The binder covers a patch of a heavy-metal-associated domain-containing protein from an unclassified Halobacillus, where helices meet a tryptophan-bearing loop and a neighbouring strand. The surface mixes hydrophobic and charged side chains with exposed backbone.

Target: MKEMTLKVKEITGPSDKDIITDNLAAVWGVRSTKVNAPLGEVTISYNEEAASRVDIEQAVKNAGFTLI

Starting antibody Fv: VH: QVQLVQSGGEVKKPGASVKVSCKASGYNFLLHIISWVRQAPGQGLEWMGWINALIVKTNYEQKFQGRVTMTTDTSTGTAYMELRSLTSDDTAVYYCARTMGRTDDGKYDAGFDVWGQGTTVTVSS VL: DIQLTQSPDSLAVSLGERATINCKSSQSLFDSRVQINYLAWYQQKPGQPPKLLIYWASTRHSGVPDRFSGSGSGTDFTLTISSLQAEDVAVYYCQQTNSLPLTFGGGTKVDIK

Predicted complex (target, then binder):
Amino acid sequence: MKEMTLKVKEITGPSDKDIITDNLAAVWGVRSTKVNAPLGEVTISYNEEAASRVDIEQAVKNAGFTLI
Amino acid sequence: QVQLVQSGGEVKKPGASVKVSCKASGYNFLLHIISWVRQAPGQGLEWMGWINALIVKTNYEQKFQGRVTMTTDTSTGTAYMELRSLTSDDTAVYYCARTMGRTDDGKYDAGFDVWGQGTTVTVSS
Amino acid sequence: DIQLTQSPDSLAVSLGERATINCKSSQSLFDSRVQINYLAWYQQKPGQPPKLLIYWASTRHSGVPDRFSGSGSGTDFTLTISSLQAEDVAVYYCQQTNSLPLTFGGGTKVDIK
């Protein structure tokens, strides 16, 4: 089990948090997420045997967000 | 009104292939992984693998690796499972099922909350 | 691979009585960071697909009657039907969602005595 933090350009409002969270929920092995919109940070707890950092980053990009 | 509707039953000869479809409706197809689970007559449930349409990734159970291909058509919301080189041991009901998505507090991996009706595949000479 | 062993293989319970089904995992299904046991329970009636009853060991899925409850942690889990009804005659399966490959228990058939 690992934890990572992604820096995301422009997270605005509750809708953006929901979109990010919904897309991360589609990656099996992601166990929880926390979104800090003011800081542009998404903290992900995950099973690294099931999901890679690349999988998680791809889900955030597919949700329409830019990684810093 | 979330549902998964599967293609009809099939009878195949040994050595043939079968491709089963699973049409999803009533939800965002990209936000839920589709698993394939089979059940031989009078037997339990066997997970075959899954496909994540969002990130275009598959995971197959080892015994099916090399014989199974799982795909999706995101424009129609349809998942497919093709099983090749069939034997009589592949006679079973094949189910598609989706994983439960997000819960209220951002925790996941709950279980399979929606199942297709099943597709009976019979392999006989 | 995580193996799940269900017991008993079958049981017969009088209407209105308690049915208890056990599931034992070869490895712990508990993640202490999220405080979740990754175990689900399904009901399957003849000719039907499985139906999700319980996830995370003890959380009832929407629409599931409250006579169904799940308990346990780590490697030992229990599905309880507090007052068996006629429509509860089915085969019950546990499933772990902790590790790939996903695996199911062998099933427990519940009948009316």
């Amino acid at each position: 089990m690992k934890e990572m933090t992604l820096k995301v350009k422009e997270i605005t409002g509750p809708s953006d948090k929901d979109i990010i969270t919904d897309n991360l929920a589609a990656v099996w092995g992601v166990r929880s997420t926390k979104v800090n919109a003011p800081l542009g940070e998404v903290t992900i707890s995950y099973n690294e045997e099931a999901a890679s950092r690349v999988d998680i980053e791809q889900a955030v990009k597919n949700a329409g967000f830019t990684l810093i | 009104q979330v549902q998964l509707v599967q293609s009809g039953g099939e009878v195949k000869k040994p050595g043939a292939s079968v491709k089963v479809s699973c049409k999803a409706s009533g939800y965002n197809f990209l936000l839920h992984i589709i698993s394939w689970v089979r059940q031989a007559p009078g037997q339990g449930l066997e997970w075959m693998g899954w496909i994540n349409a969002l990130i275009v990734k598959t995971n197959y159970e080892q015994k099916f690796q090399g014989r199974v291909t799982m795909t999706t058509d995101t424009s129609t919301g349809t998942a497919y499972m093709e099983l090749r080189s069939l034997t009589s041991d592949d006679t079973a009901v094949y189910y598609c099922a989706r994983t439960m998505g997000r819960t209220d507090d951002g925790k996941y991996d709950a279980g399979f909350d929606v199942w297709g009706q099943g597709t009976t595949v019979t392999v006989s000479s | 691979d995580i193996q799940l062993t269900q017991s008993p293989d079958s049981l017969a319970v009088s209407l209105g009585e308690r049915a208890t089904i056990n599931c034992k995992s070869s490895q712990s299904l508990f993640d202490s960071r999220v405080q979740i046991n990754y175990l689900a329970w399904y009901q399957q009636k003849p000719g039907q697909p499985p139906k999700l009853l319980i996830y995370w060991a003890s959380t009832r899925h929407s629409g599931v009657p409250d006579r169904f409850s799940g308990s346990g942690s780590g490697t030992d889990f229990t599905l309880t039907i507090s007052s068996l009804q006629a429509e509860d005659v089915a085969v019950y399966y546990c499933q772990q969602t902790n590790s790939l490959p996903l695996t199911f228990g062998g099933g427990t058939k519940v009948d009316i005595k």

Nothing here was measured: the structures and the effects on binding are all computed. HC and LC mark the antibody's heavy and light chains, each numbered sequentially. Every step is compared with the parent, the best design so far.

## Step 1: CDR-H2 and CDR-L3

Does HC N52L/LC N98D reduce affinity for the target?

Prediction: No, affinity seems to increase.

HC 52 trades a hydrogen bond to the target's A26 backbone for packing against A26 and V27. LC 98 turns a hydrogen bond with target R31 into a salt bridge, pairing opposite charges. Either could help, and both carry forward.

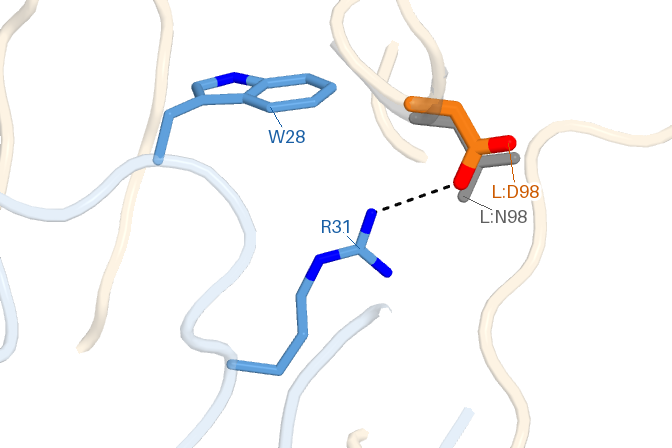
LC N98D near target W28 and R31, with the old side chain gray, the new one orange and the target blue. Each close-up shows one of several predicted models, with close polar atoms joined by dashes; the discussion ignores those that don't recur across predictions.

## Step 2: CDR-H3 and CDR-L3

Does HC A110M/LC D98L make this a better binder?

Prediction: No, a worse one.

HC A110 rests against target W28, while the longer methionine finds no stable contact. Leucine at LC 98 keeps the backbone hydrogen bonds but cannot form the salt bridge to target R31. The parent stays.

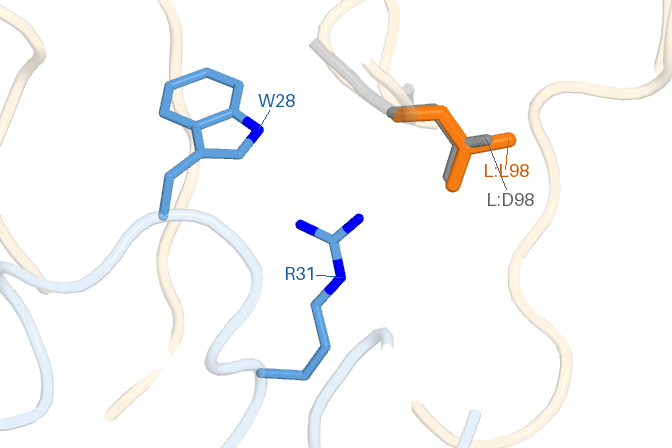
LC D98L beside target W28 and R31.

## Step 3: CDR-H1 and CDR-H3

Should HC L31P/Y108H go into affinity maturation?

Prediction: No, it seems to undermine binding badly.

HC Y108 lies across target A25, V30, R31 and S32 and hydrogen-bonds to T33. The smaller histidine reaches only A25 and V30. Proline at HC 31 also loses target D22, so shrinking coverage probably explains the rejection.

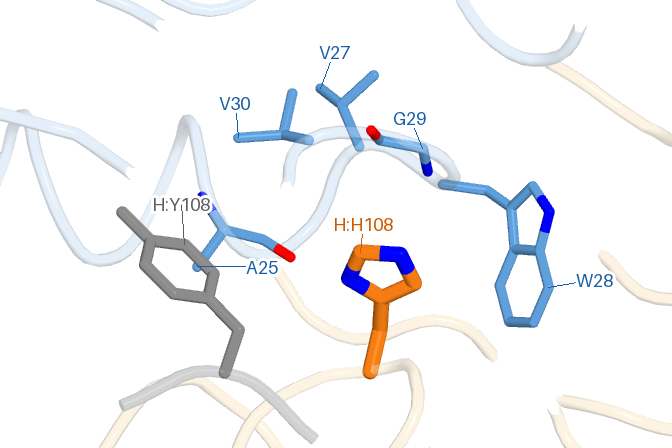
HC Y108H near target A25 and V30, with the old binder laid onto the new pose.

## Step 4: CDR-H1 and CDR-L3

Is the effect of HC L31R/LC D98S/L100P positive, negative or null?

Prediction: Strongly negative.

No reliable bound structure emerges. The edits remove the leucines lying against target D22, N23 and W28, along with a salt bridge to target R31. Their effects cannot be separated, and all are dropped.

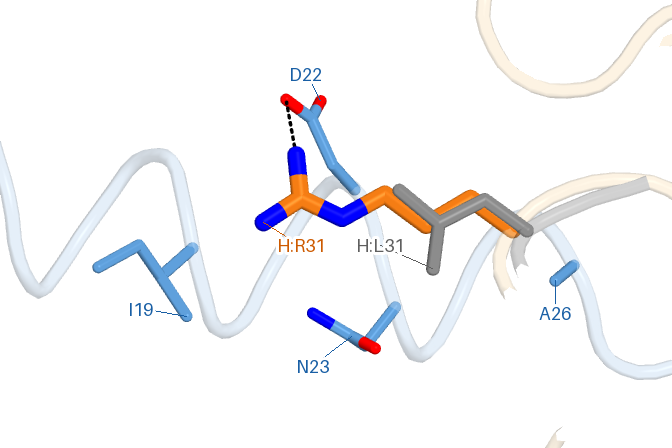
HC L31R near target D22, N23 and A26.

## Step 5: HC 55, HC 108 and LC 100

With HC I55N/Y108F/LC L100M, would binding suffer?

Prediction: Yes, severely.

The complex cannot be modelled with confidence. Asparagine puts a polar group where HC I55 packs against target D55, Q58 and A59. Phenylalanine lacks the hydroxyl available for bonding to target T33, and methionine changes the shape offered to target W28. Any could contribute; none is kept.

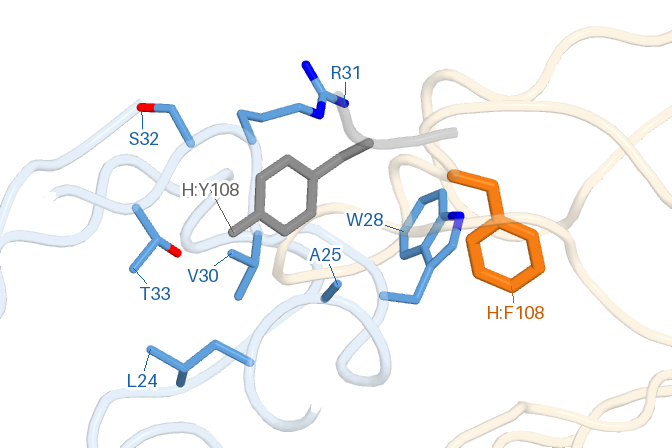
HC Y108F near target A25, V30 and T33, with the variant laid onto the earlier pose.

## Step 6: The CDR3 loops

Is HC T99D/LC D98N enhancing, neutral or detrimental?

Prediction: Enhancing.

The contacts do not explain this. HC 99 has no stable target contact before or after, and restoring LC N98 gives up its salt bridge to target R31, which therefore looks dispensable. Both edits join the parent.

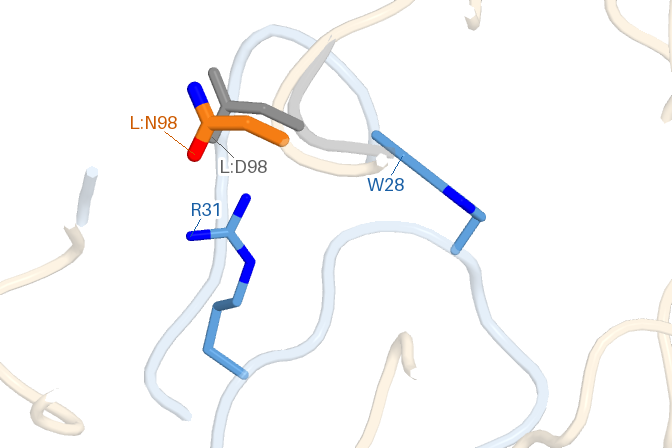
LC D98N beside target W28 and R31.

## Step 7: HC 54, HC 108 and LC 98

Does HC L54T/Y108E/LC N98V reduce affinity?

Prediction: Yes, it seems to fall sharply.

No dependable pose results. Threonine is shorter than the leucine reaching target N23 and A59, and glutamate replaces a broad ring with a charge beside target A25 and V30. Valine's role is unclear, since LC N98 bonds to target R31 through its backbone. The parent stands.

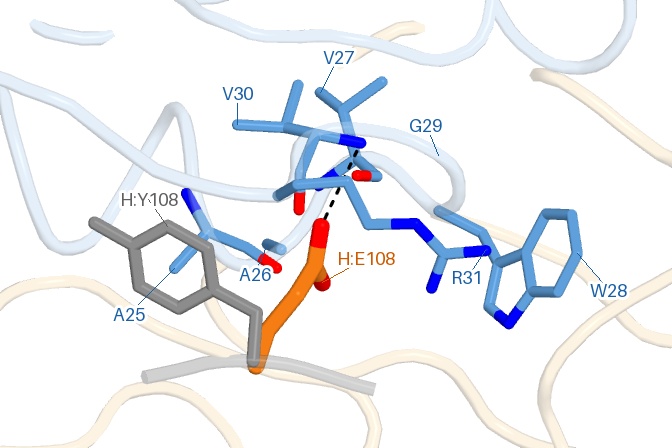
HC Y108E near target A25, V30 and R31.

## Step 8: CDR-H2

Does HC L52Y/L54F improve the binder?

Prediction: No, it is far worse.

The parent's leucines fit against target A26, V27, N23 and A59. Aromatic rings may crowd this helical surface, though with no trustworthy pose that remains an inference. Neither edit survives.

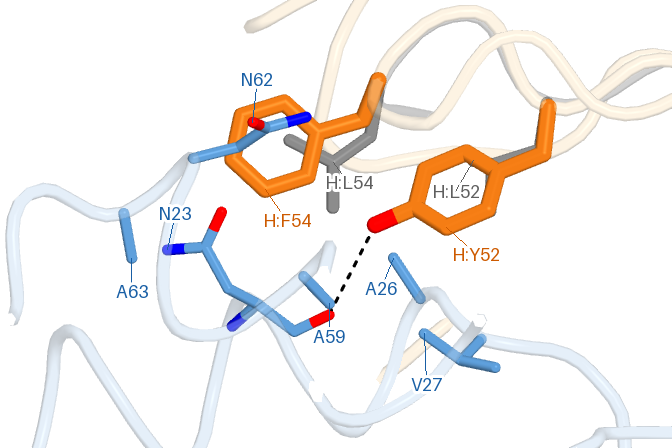
HC L52Y/L54F near target N23, A26, V27 and A59.

## Step 9: CDR-L1 and CDR-L3

Should LC V34K/S99L go into affinity maturation?

Prediction: No, it seems to weaken binding greatly.

LC V34 leans on target R31, so lysine could bring like charges together. LC S99 only grazes target W28, and leucine may not fit there. The bound arrangement becomes uncertain, and the parent stays.

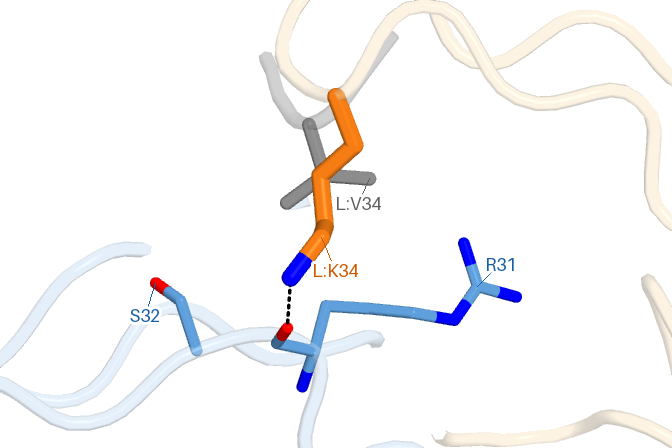
LC V34K near target R31 and S32.

## Step 10: CDR-H1 and CDR-H2

Is the effect of HC L31F/L52S positive, negative or null?

Prediction: Positive.

Phenylalanine covers target D22 and N23 as leucine did, with a broader face. Serine restores a hydrogen bond to the target's A26 backbone, and its small size may be what lets HC I33 and L54 settle against A26. Both edits carry forward, despite a lost salt bridge between HC D109 and target R31.

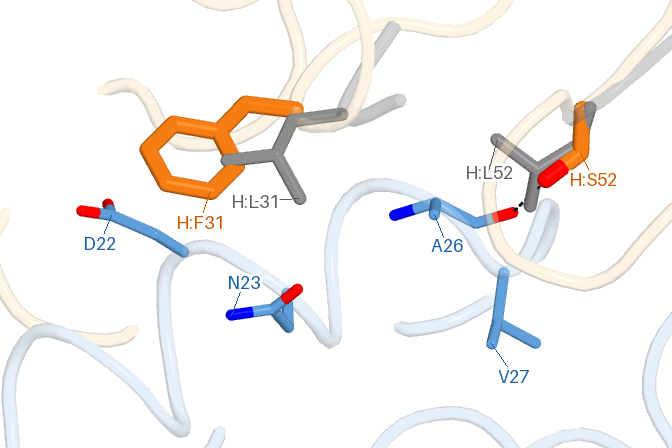
HC L31F/L52S near target D22, N23, A26 and V27.

## Step 11: HC 108, LC 31 and LC 100

With HC Y108P/LC D31H/L100I, would binding suffer?

Prediction: Yes, heavily.

Proline still touches target A25, V30 and R31, but loses the tyrosine's hydrogen bonds to T21, R31 and T33; it has neither a hydroxyl nor a backbone NH. LC H31 forfeits a salt bridge to target R31, while LC I100 keeps target W28 and A50. Proline is the likeliest cause, and the set is dropped.

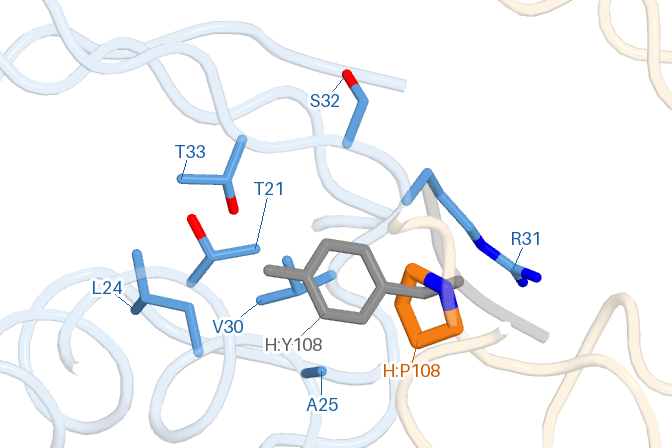
HC Y108P near target T21, A25, V30, R31 and T33.

## Step 12: CDR-H3

Is HC R102P/Y108E enhancing, neutral or detrimental?

Prediction: Highly detrimental.

HC R102 pairs with the target's acidic D18 and D22 and hydrogen-bonds to T21, whereas proline merely rests on D22 and A25. HC E108 gains a salt bridge to target R31 but surrenders the tyrosine's wide footprint, apparently a poor exchange. The parent remains.

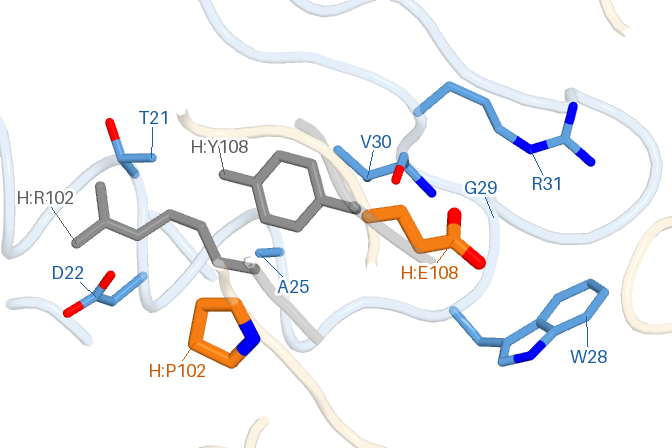
HC R102P/Y108E near target T21, D22, A25 and R31.

## Step 13: HC 31 and LC 100

Does HC F31L/LC L100E reduce affinity?

Prediction: Yes, it seems to drop steeply.

The variant has no convincing pose and is discarded. Earlier parents accommodated HC L31 against target D22 and N23, so suspicion falls on glutamate, which puts a charge where LC L100 meets the hydrophobic target residues W28 and A50.

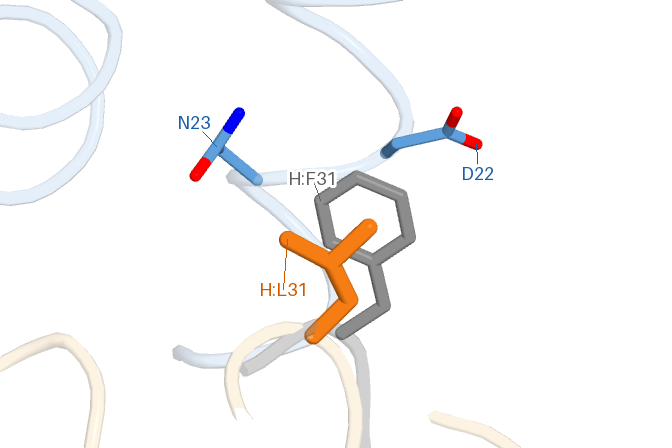
HC F31L near target D22 and N23, with the variant laid onto the earlier pose.

## Step 14: HC 52 and HC 55

Does HC S52Y/I55R make a better binder?

Prediction: No, a much worse one.

Placement on the target is again unreliable. As in step 8, tyrosine may be too bulky beside target A26. Arginine could in principle pair with target D55, but replaces the compact isoleucine lying on D55, Q58 and A59. Neither is kept.

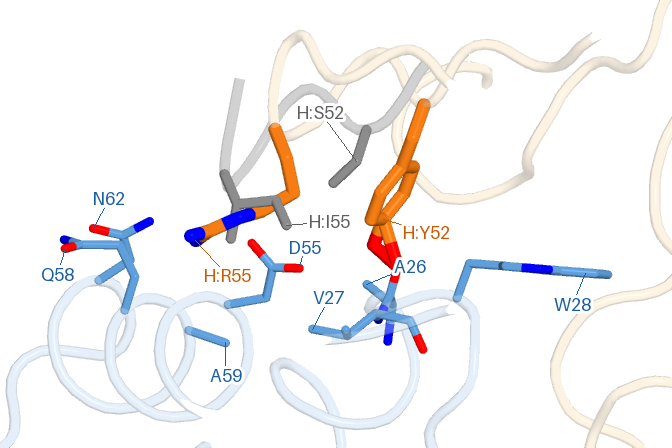
HC S52Y/I55R near target A26, D55, Q58 and A59.

## Step 15: CDR-H2 and CDR-L1

Should HC L54I/LC D31L go into affinity maturation?

Prediction: Optional; binding seems about the same.

Isoleucine keeps target A26 and N62 but loses N23 and A59. LC 31 swaps its salt bridge with target R31 for packing. New salt bridges, from HC D109 to target R31 and LC R33 to target E3, may compensate. The parent is retained.

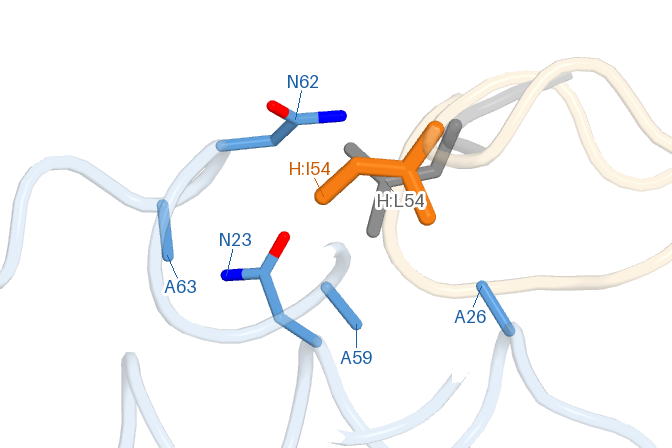
HC L54I near target N23, A26, A59 and N62.

## Step 16: HC 33, HC 54 and LC 31

Is the effect of HC I33V/L54Q/LC D31T positive, negative or null?

Prediction: Positive.

Glutamine keeps much of leucine's packing, and its amide adds hydrogen bonds to target N23, N62 and the A59 backbone. HC V33 holds target A26 but releases W28, while LC T31 holds target M1 but gives up the salt bridge to R31. Glutamine is a plausible driver, though untested alone. All three edits carry forward.

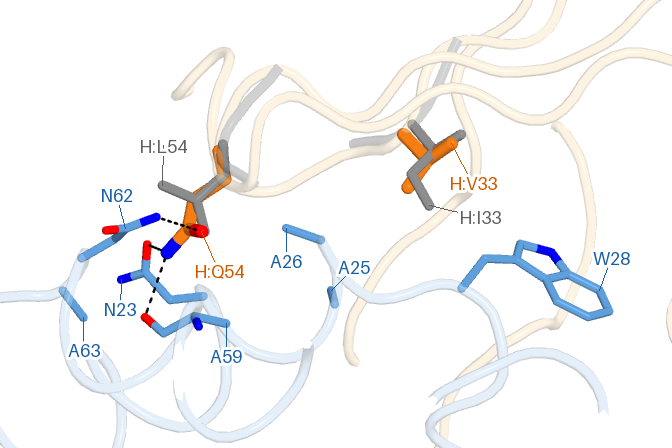
HC I33V/L54Q near target N23, A26, W28, A59 and N62.

## What the target wants

The best design comes from step 16. It carries HC L31F/I33V/N52S/L54Q/T99D and LC D31T, and is predicted to bind far better than the start, with a confidently modelled interface.

Final design: VH: QVQLVQSGGEVKKPGASVKVSCKASGYNFLFHVISWVRQAPGQGLEWMGWISAQIVKTNYEQKFQGRVTMTTDTSTGTAYMELRSLTSDDTAVYYCARDMGRTDDGKYDAGFDVWGQGTTVTVSS VL: DIQLTQSPDSLAVSLGERATINCKSSQSLFTSRVQINYLAWYQQKPGQPPKLLIYWASTRHSGVPDRFSGSGSGTDFTLTISSLQAEDVAVYYCQQTNSLPLTFGGGTKVDIK

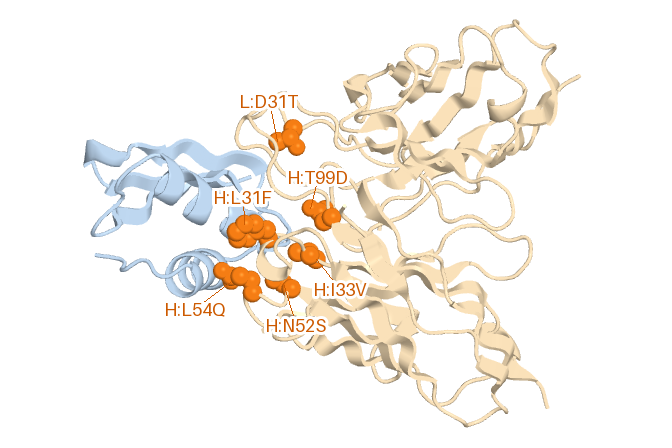
The final complex, target pale blue and binder pale orange, with side chains changed from the start as orange spheres.

Because the edits came in groups, preferences at single positions are inferences. The predictions favor tyrosine at HC 108, combining broad packing from target A25 to T33 with hydrogen bonds; every variant replacing it fares far worse. They favor arginine at HC 102 for target D18 and D22, and hydrophobic cover for target W28 from HC W50, LC L100 and LC L102.

Along the helices, they favor phenylalanine at HC 31, a small hydrogen-bond donor at HC 52, glutamine at HC 54 and isoleucine at HC 55. Target R31 pairs with HC D109 in the final model, and acids at LC 31 and LC 98 appear optional.

The predictions disfavor aromatic bulk at HC 52, proline at the HC contact positions tried, an acid at LC 100 and a positive charge next to target R31.